Engineer: Which surface of the target does this minibinder cover?

Analyst: A patch of helices and loops on an Imm26 family immunity protein from Tessaracoccus caeni, mixing hydrophobic side chains, glycines and charged groups. Every structure and binding effect here is predicted by computation, not measured at the bench.

Engineer: The target sequence is: MGDWFAVPLWGDAGWAVGVVARGRGAVVVGYFFGPPRTEVPRLEDVAGYRPEDAVLSGAFGFLGFKGGSWRILGRLPDWDPVLWPMPRFFRDEPITGRVFESFYSEKSPRRFLGERRVSSEEAKGGASDGLMGAEYVEIKLAKLLGVESAGGASR

The starting binder is: MEIKKEELEKNKKIIFEKNKNGRMVRLNLDTIIIFVAKYKGKYYVEIDKEKEDGSYDEKIFEFEDKEEGKKFFMSLTPEVIEKLFQ

Predicted starting complex, target first:
């Protein structure tokens, strides 16, 4: 919790940064940021980011750290979990159009606590309810940061 | 630990159908959570057991391809899972 890290962008398209806000082990919750970078950033390069600057947030797996190319940068000395809230998680039911907010333990984000029906308006700007694999994060960040054509070759 | 065989079997087809496009898939079975993930051409099945203090015992299994991981997952039973944490 509070660890900053670098994520390789899909297709060798550079690096993005992220921070773990909650959890450890199999499922963590965090925030990811641009701009895309040509080199692995240093820890001092992540100072000044805020949650509202994130281009992607949500729950994700740890495989990028274990067997992958994700690089742990470290923890800033002024880390404060109050300033890095748990995102709100939302999902749609495709057939019914119903929207739900999902709740997870802040101590143990893999633990589902319940859900409630909400309006589509209330769900705007929230995190998608689901687990992002490391490969999904690498692909999604390249797309969100506008470098997917460099990594994805003509599709 | 209370793992109902019917619930495990019902979800076995669904979990590998959903494990695509780099997504990670989760199956909750009371105090047991099973994750299926693909990363860099390998497949992973992780089985976690929640302890009374809210921490987890974690067992992760790595496979060279999807069919090996699927074979392992499809062989799981409540009894096999319970023995992993003895």
């Amino acid at each position: 919790m509070g660890d900053w890290f670098a994520v390789p962008l899909w297709g060798d398209a550079g690096w993005a940064v992220g921070v773990v806000a909650r959890g450890r082990g199999a499922v963590v919750v965090g925030y990811f940021f641009g701009p895309p970078r040509t080199e692995v950033p240093r820890l001092e390069d992540v100072a000044g980011y805020r949650p509202e600057d994130a281009v992607l947030s949500g729950a994700f797996g740890f495989l990028g750290f274990k067997g992958g190319s994700w690089r742990i940068l470290g923890r800033l000395p002024d880390w404060d979990p109050v300033l890095w809230p748990m995102p709100r998680f939302f999902r749609d039911e495709p057939i019914t159009g119903r929207v739900f907010e999902s709740f997870y333990s802040e101590k143990s984000p893999r633990r589902f606590l319940g859900e409630r029906r909400v309006s589509s308006e209330e769900a705007k700007g929230g995190a998608s309810d689901g687990l992002m694999g490391a490969e999904y994060v690498e692909i999604k960040l390249a797309k969100l940061l506008g470098v997917e054509s460099a990594g994805g070759a003509s599709r | 630990m209370e793992i109902k065989k019917e619930e495990l079997e019902k979800n076995k087809k669904i979990i590998f159908e959903k494990n695509k496009n780099g997504r990670m898939v989760r199956l909750n079975l009371d105090t047991i959570i099973i994750f299926v993930a693909k990363y860099k051409g390998k497949y992973y099945v992780e089985i976690d057991k929640e302890k009374e203090d809210g921490s987890y015992d974690e067992k992760i299994f790595e496979f060279e391809d999807k069919e090996e991981g699927k074979k392992f997952f499809m062989s799981l039973t409540p009894e096999v899972i319970e023995k992993l944490f003895q």

How would R23Q, Y39W, Y44H and E50D change the binder's engagement with the target?

Analyst: They greatly weaken predicted engagement, and no reliable pose emerges. In the starting binder, loop residue R23 hydrogen-bonds to target Y136, and E50 pairs with target R111. The strand tyrosines Y39 and Y44 both rest on target L63, with Y39 also hydrogen-bonding to target E138. Any of these could be the costly loss.

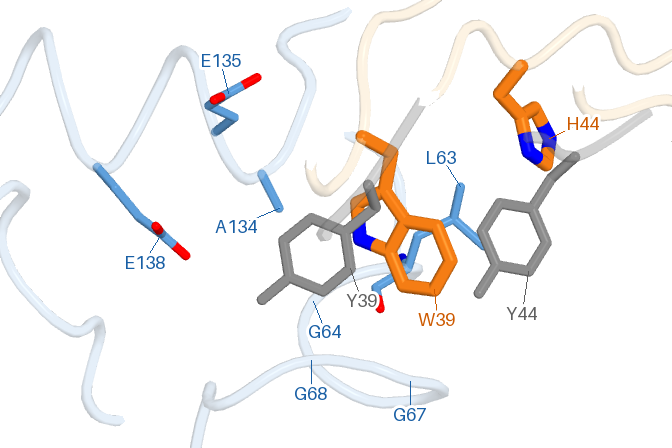
Binder Y39W and Y44H near target L63, G64 and E138, with old side chains gray, new ones orange and target residues blue. Throughout, dashed lines are the polar contacts of just the one model drawn; the text follows the consensus of the predictions, so the two can differ.

Engineer: In which direction do M24I and I33E push binding?

Analyst: Upward, by prediction, so this mutant becomes the working design. Binder I24 keeps the loop's backbone hydrogen bond to target L131 and trades contact with target G61 for M132 and G133. On the binder's second strand, E33 forms a salt bridge with target R110, which isoleucine merely leaned against. Either gain could matter.

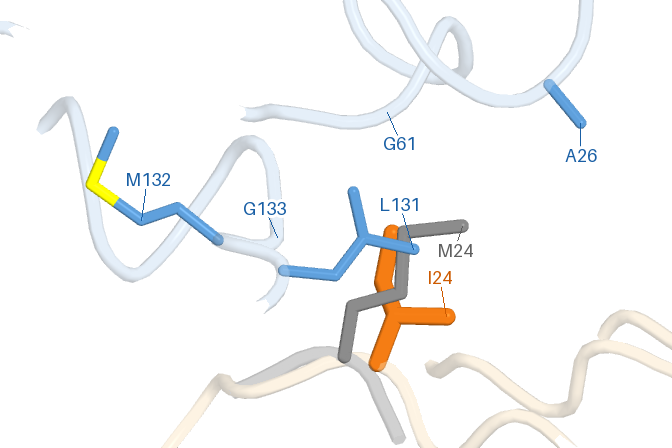
Binder M24I beside target G61, L131, M132 and G133.

Engineer: Do F35Y and Y44E make this binder stickier?

Analyst: No, far less sticky in the prediction, with no dependable placement. Binder F35 sits among target A26, V27, R110 and L131, while Y44 covers target L63 and K66. Adding a hydroxyl in a largely nonpolar site, or replacing a ring with a charge beside leucine, could be unfavorable.

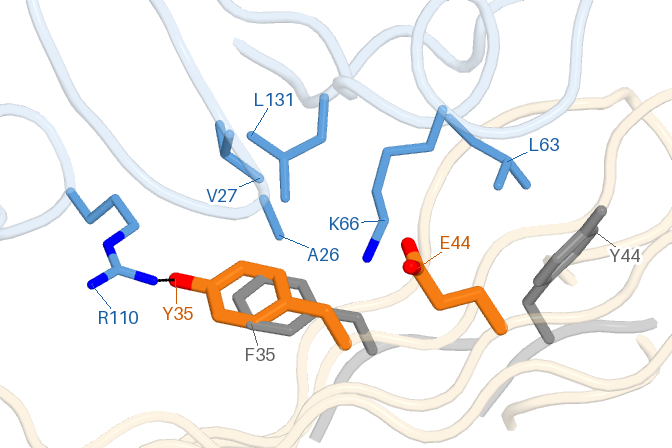
Binder F35Y and Y44E near target A26, V27, L63 and L131.

Engineer: With R26V, E46A, S55T and I60K, would the complex be more or less stable?

Analyst: Much less stable, as modelled, and the pose is uncertain. In the working design, binder R26 only grazes target V27 and R110, E46 brushes target A26, and S55 and I60 make no lasting contact. Such light contacts don't explain the drop.

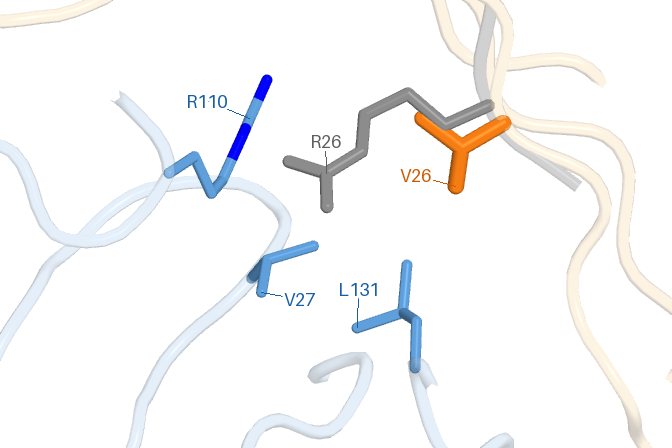
Binder R26V near target V27, R110 and L131.

Engineer: Do N19L, K40L and I60L cost us anything in binding?

Analyst: No, predicted binding gains, and all are carried forward. Binder L60, on the fourth strand, now lies against target K66, whose long aliphatic stem may suit leucine. L40 contacts the target only lightly, as K40 did, and position 19 stays uninvolved. The gain comes despite binder R23 losing its hold on target Y136.

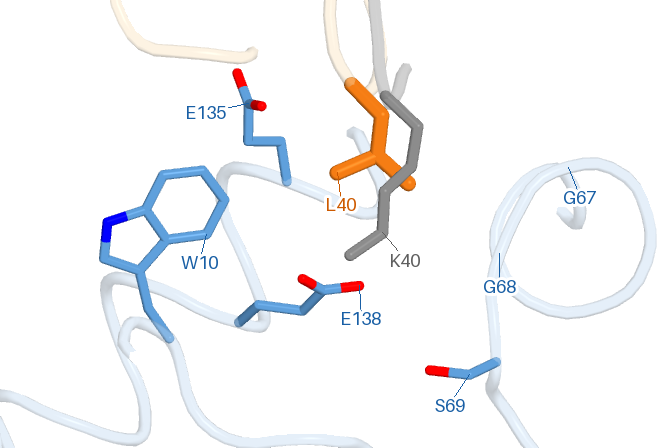
Binder K40L near target W10, G67, G68 and E135.

Engineer: How would E7I, R23I, F73V and P78F change engagement?

Analyst: They strengthen computed engagement, giving a new working design. Binder R23, by now hydrogen-bonded to target S128, gives way to an isoleucine resting on target Y136. That nonpolar contact is a plausible cause, though the other substitutions, in binder helices with no persistent target contact, might act through the fold.

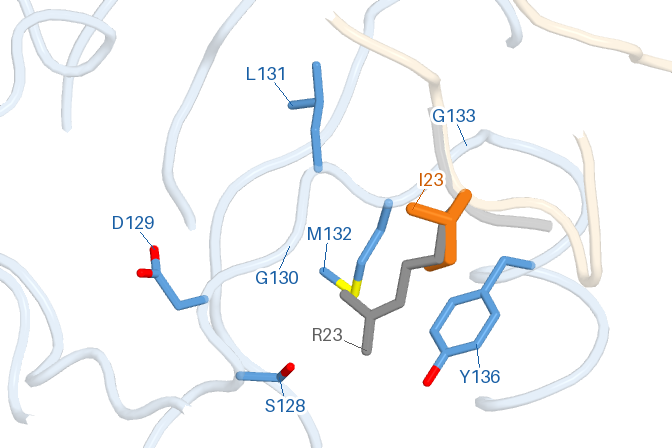
Binder R23I near target S128, M132 and Y136.

Engineer: In which direction do R26K, Y39H and D48Y push binding?

Analyst: Sharply downward in the prediction, leaving no trustworthy pose. Binder Y39 spreads over target L63, G64, G67, G68, A134 and E135 and hydrogen-bonds to E138, a span histidine may be too short to match. D48Y removes the acid paired with target R110, and R26K alters a side chain lying on target L131.

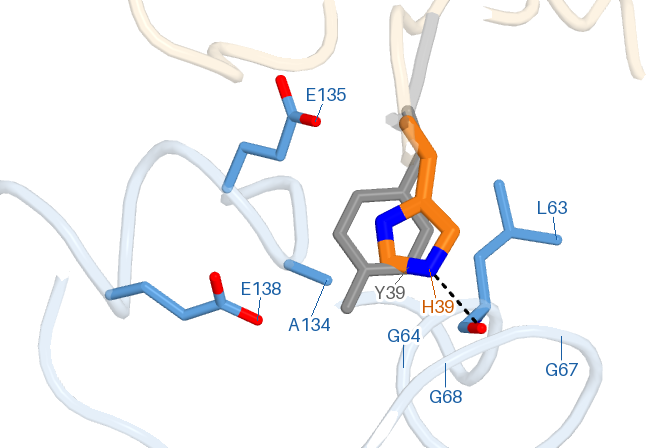
Binder Y39H near target L63, G64, A134 and E138.

Engineer: Do I23M and A37S make the binder stickier?

Analyst: Yes, it is predicted to be stickier, and both join the working design. Where binder I23 met only target Y136, the longer, flexible methionine also lies along G130, L131 and M132. Position 37 just skims target L63 either way, so methionine is the likelier contributor.

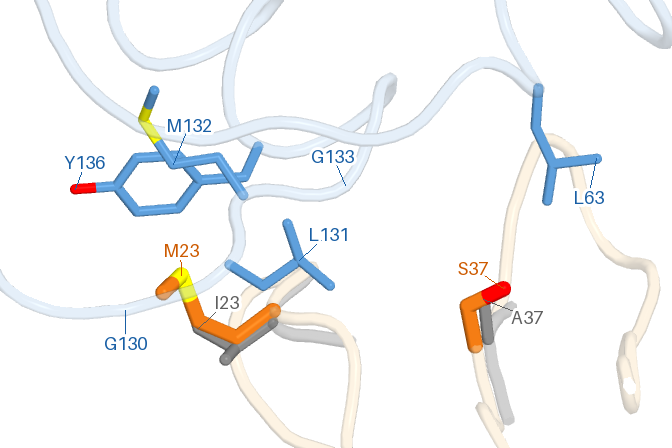
Binder I23M and A37S near target L63, G130, L131, M132 and Y136.

Engineer: With M23V, Y39L and D48Y, would the complex be more or less stable?

Analyst: Far less stable, by computation, with no convincing arrangement. Valine lacks the reach of binder M23 along the target loop, leucine cannot offer Y39's hydrogen bond to target E138, and tyrosine cannot form D48's salt bridge with target R110. Their shares can't be separated.

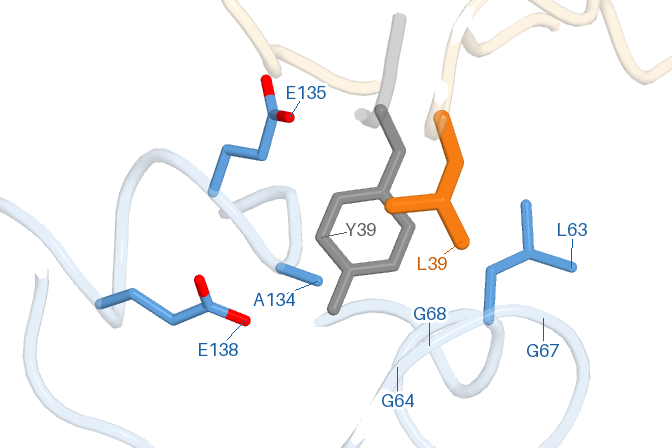
Binder Y39L near target L63, G64, A134 and E138.

Engineer: Do F35Y, Y39F and L60M cost us anything?

Analyst: Yes, predicted binding is lost, though less drastically. Binder F39 still covers target L63, G64 and A134 but loses the E138 hydrogen bond and neighboring contacts. Binder Y35 lets go of target R110, and M60 keeps target F62 but loses L63 and K66. Since F35Y allows a pose here, Y44E looks more suspect in their earlier pairing, although the background differs.

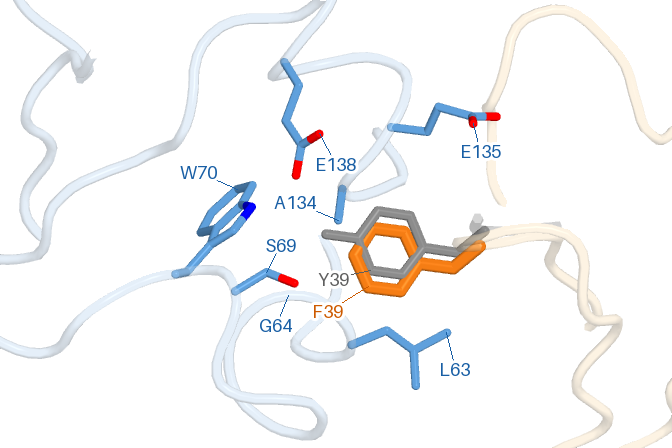
Binder Y39F near target L63, G64, A134 and E138.

Engineer: How would M23E and Y39F change engagement?

Analyst: They weaken modelled engagement severely. Binder E23 gives up methionine's contacts and merely brushes target G133, while F39 again lacks the bond to target E138. This drop exceeds that of the previous Y39F mutant, suggesting that an acid suits position 23 poorly.

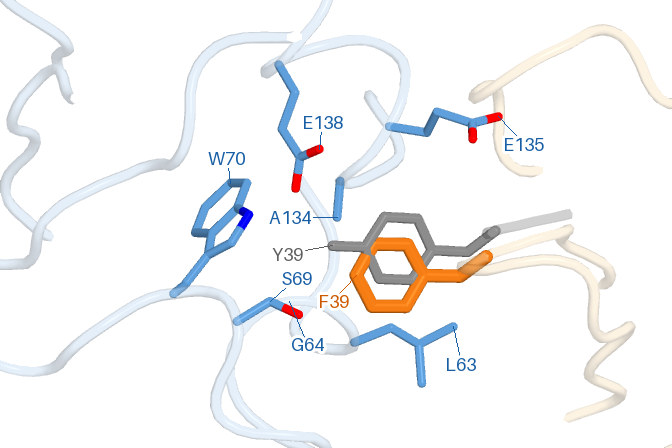
Binder Y39F beside target L63, A134, E135 and E138.

Engineer: In which direction do M23F, I24W and Y56D push binding?

Analyst: Steeply downward, as predicted. Binder F23 keeps methionine's partners, and D56 even gains salt bridges to target R110 and R111. But W24, though retaining its backbone bond, leaves target M132 and G133 for L63, and binder R26, F35 and Y39 each lose some packing. The bulky tryptophan may shift the whole interface.

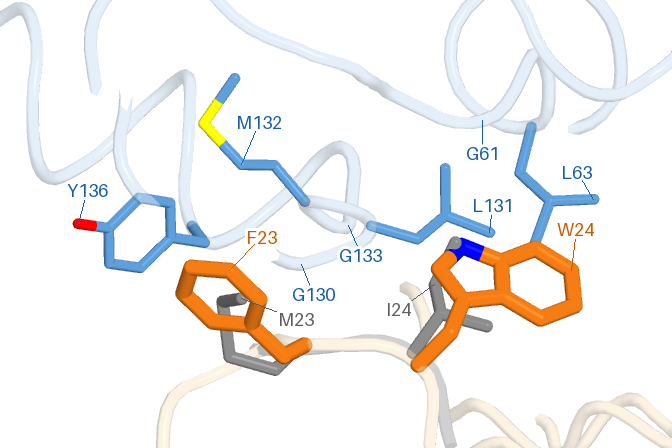
Binder M23F and I24W near target L63, L131, M132 and Y136.

Engineer: Do M23E, I24G, E46F and E58L make the binder stickier?

Analyst: No, much less sticky by prediction, and its placement is unresolved. Binder M23 and I24 both cover target L131 and M132; an acid and a glycine would strip that hydrophobic cover and perhaps loosen the loop. Binder E46 on target F62 and E58 near target G25 and A26 change too, so the blame is uncertain.

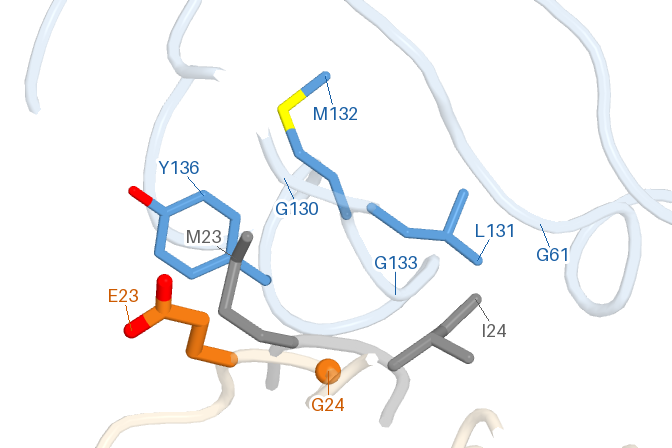
Binder M23E and I24G near target L131, M132, G133 and Y136.

Engineer: With E46F and D48K, would the complex be more or less stable?

Analyst: Much less stable, as computed. Binder F46 keeps target F62 and adds A26, but K48 loses the salt bridge to target R110 and finds no other partner. Binder Y56 also leaves R110, and Y39 slips off target G67 and G68. Repulsion between lysine and arginine is a likely cause, though untested alone.

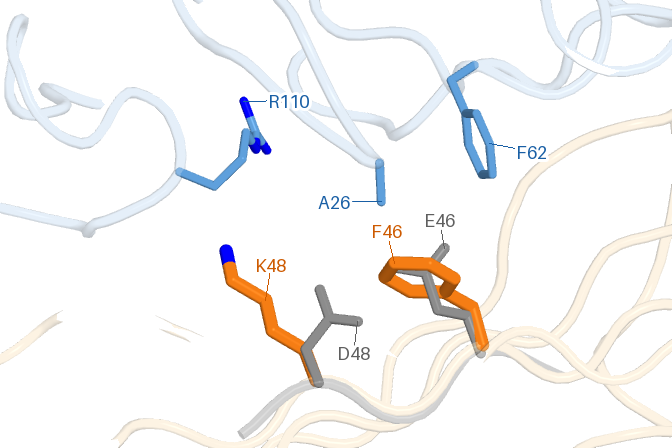
Binder E46F and D48K near target A26, F62 and R110.

Engineer: Do Y39L, Y56K and E58K cost us anything?

Analyst: Yes, a great deal of predicted binding, and no credible pose remains. Leucine removes binder Y39's ring and hydroxyl, while lysine replaces the Y56 ring that lay against target R110. With E58K, that makes the binder's fourth strand more positive, probably a poor match for the arginine.

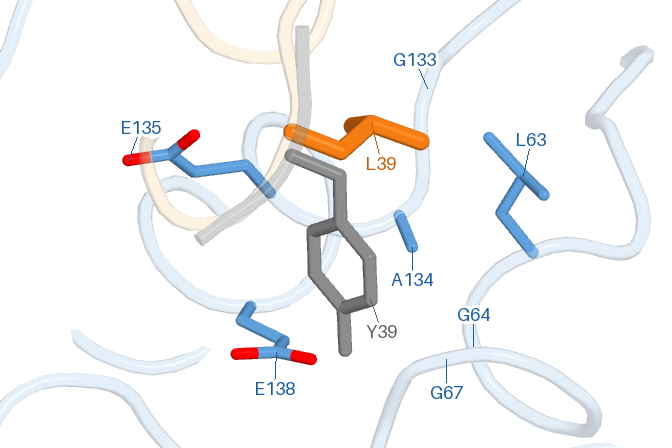
Binder Y39L, overlaid on the earlier design's pose, near target L63, A134 and E138.

Engineer: How would R26T and E58V change engagement?

Analyst: They weaken predicted engagement greatly. Binder R26 hydrogen-bonds to the backbone of target R110 and lies across L131, whereas the short threonine hardly reaches either. Position 58 has only glancing contacts before and after, so losing the arginine seems the likelier cause.

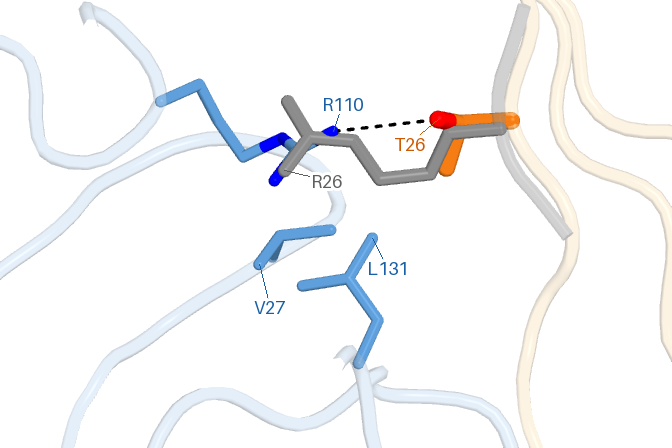
Binder R26T near target V27, R110 and L131.

Engineer: Which design comes out best overall?

Analyst: The working design reached with I23M and A37S. It has a confidently modelled interface and far better predicted binding than the start. Altogether it carries E7I, N19L, R23M, M24I, I33E, A37S, K40L, I60L, F73V and P78F.

Its sequence is: MEIKKEILEKNKKIIFEKLKNGMIVRLNLDTIEIFVSKYLGKYYVEIDKEKEDGSYDEKLFEFEDKEEGKKFVMSLTFEVIEKLFQ

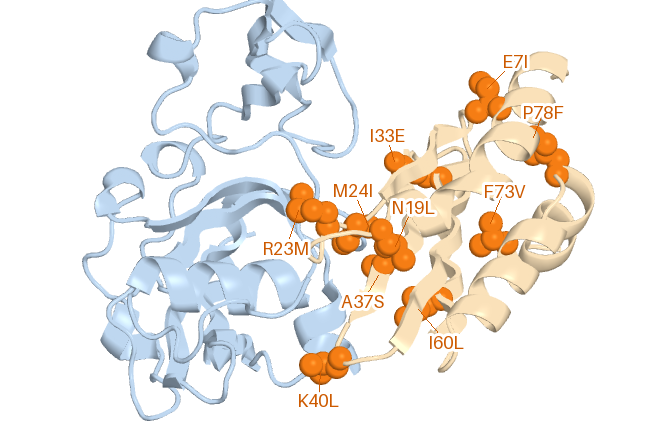
The final complex, with the target pale blue, the binder pale orange and side chains that differ from the start as orange spheres.

Engineer: What does this target want from a binder?

Analyst: The predictions favor flexible, nonpolar methionine at binder position 23 and compact isoleucine at 24, covering the target loop around L131 and M132, with backbone hydrogen bonds from positions 22 and 24. They favor tyrosine at 39, its ring on target L63 and nearby glycines and its hydroxyl on E138. Around target R110, they favor acids at binder positions 33 and 48, aromatic F35 and Y56, and the long R26 reaching the backbone. Binder Y44 and L60 cover the target's L63 region.

They disfavor replacing binder Y39, R26 or D48, putting an acid at 23 or 44, using glycine or tryptophan at 24, and adding lysines near target R110. Because substitutions always came in groups, each of these preferences is an inference.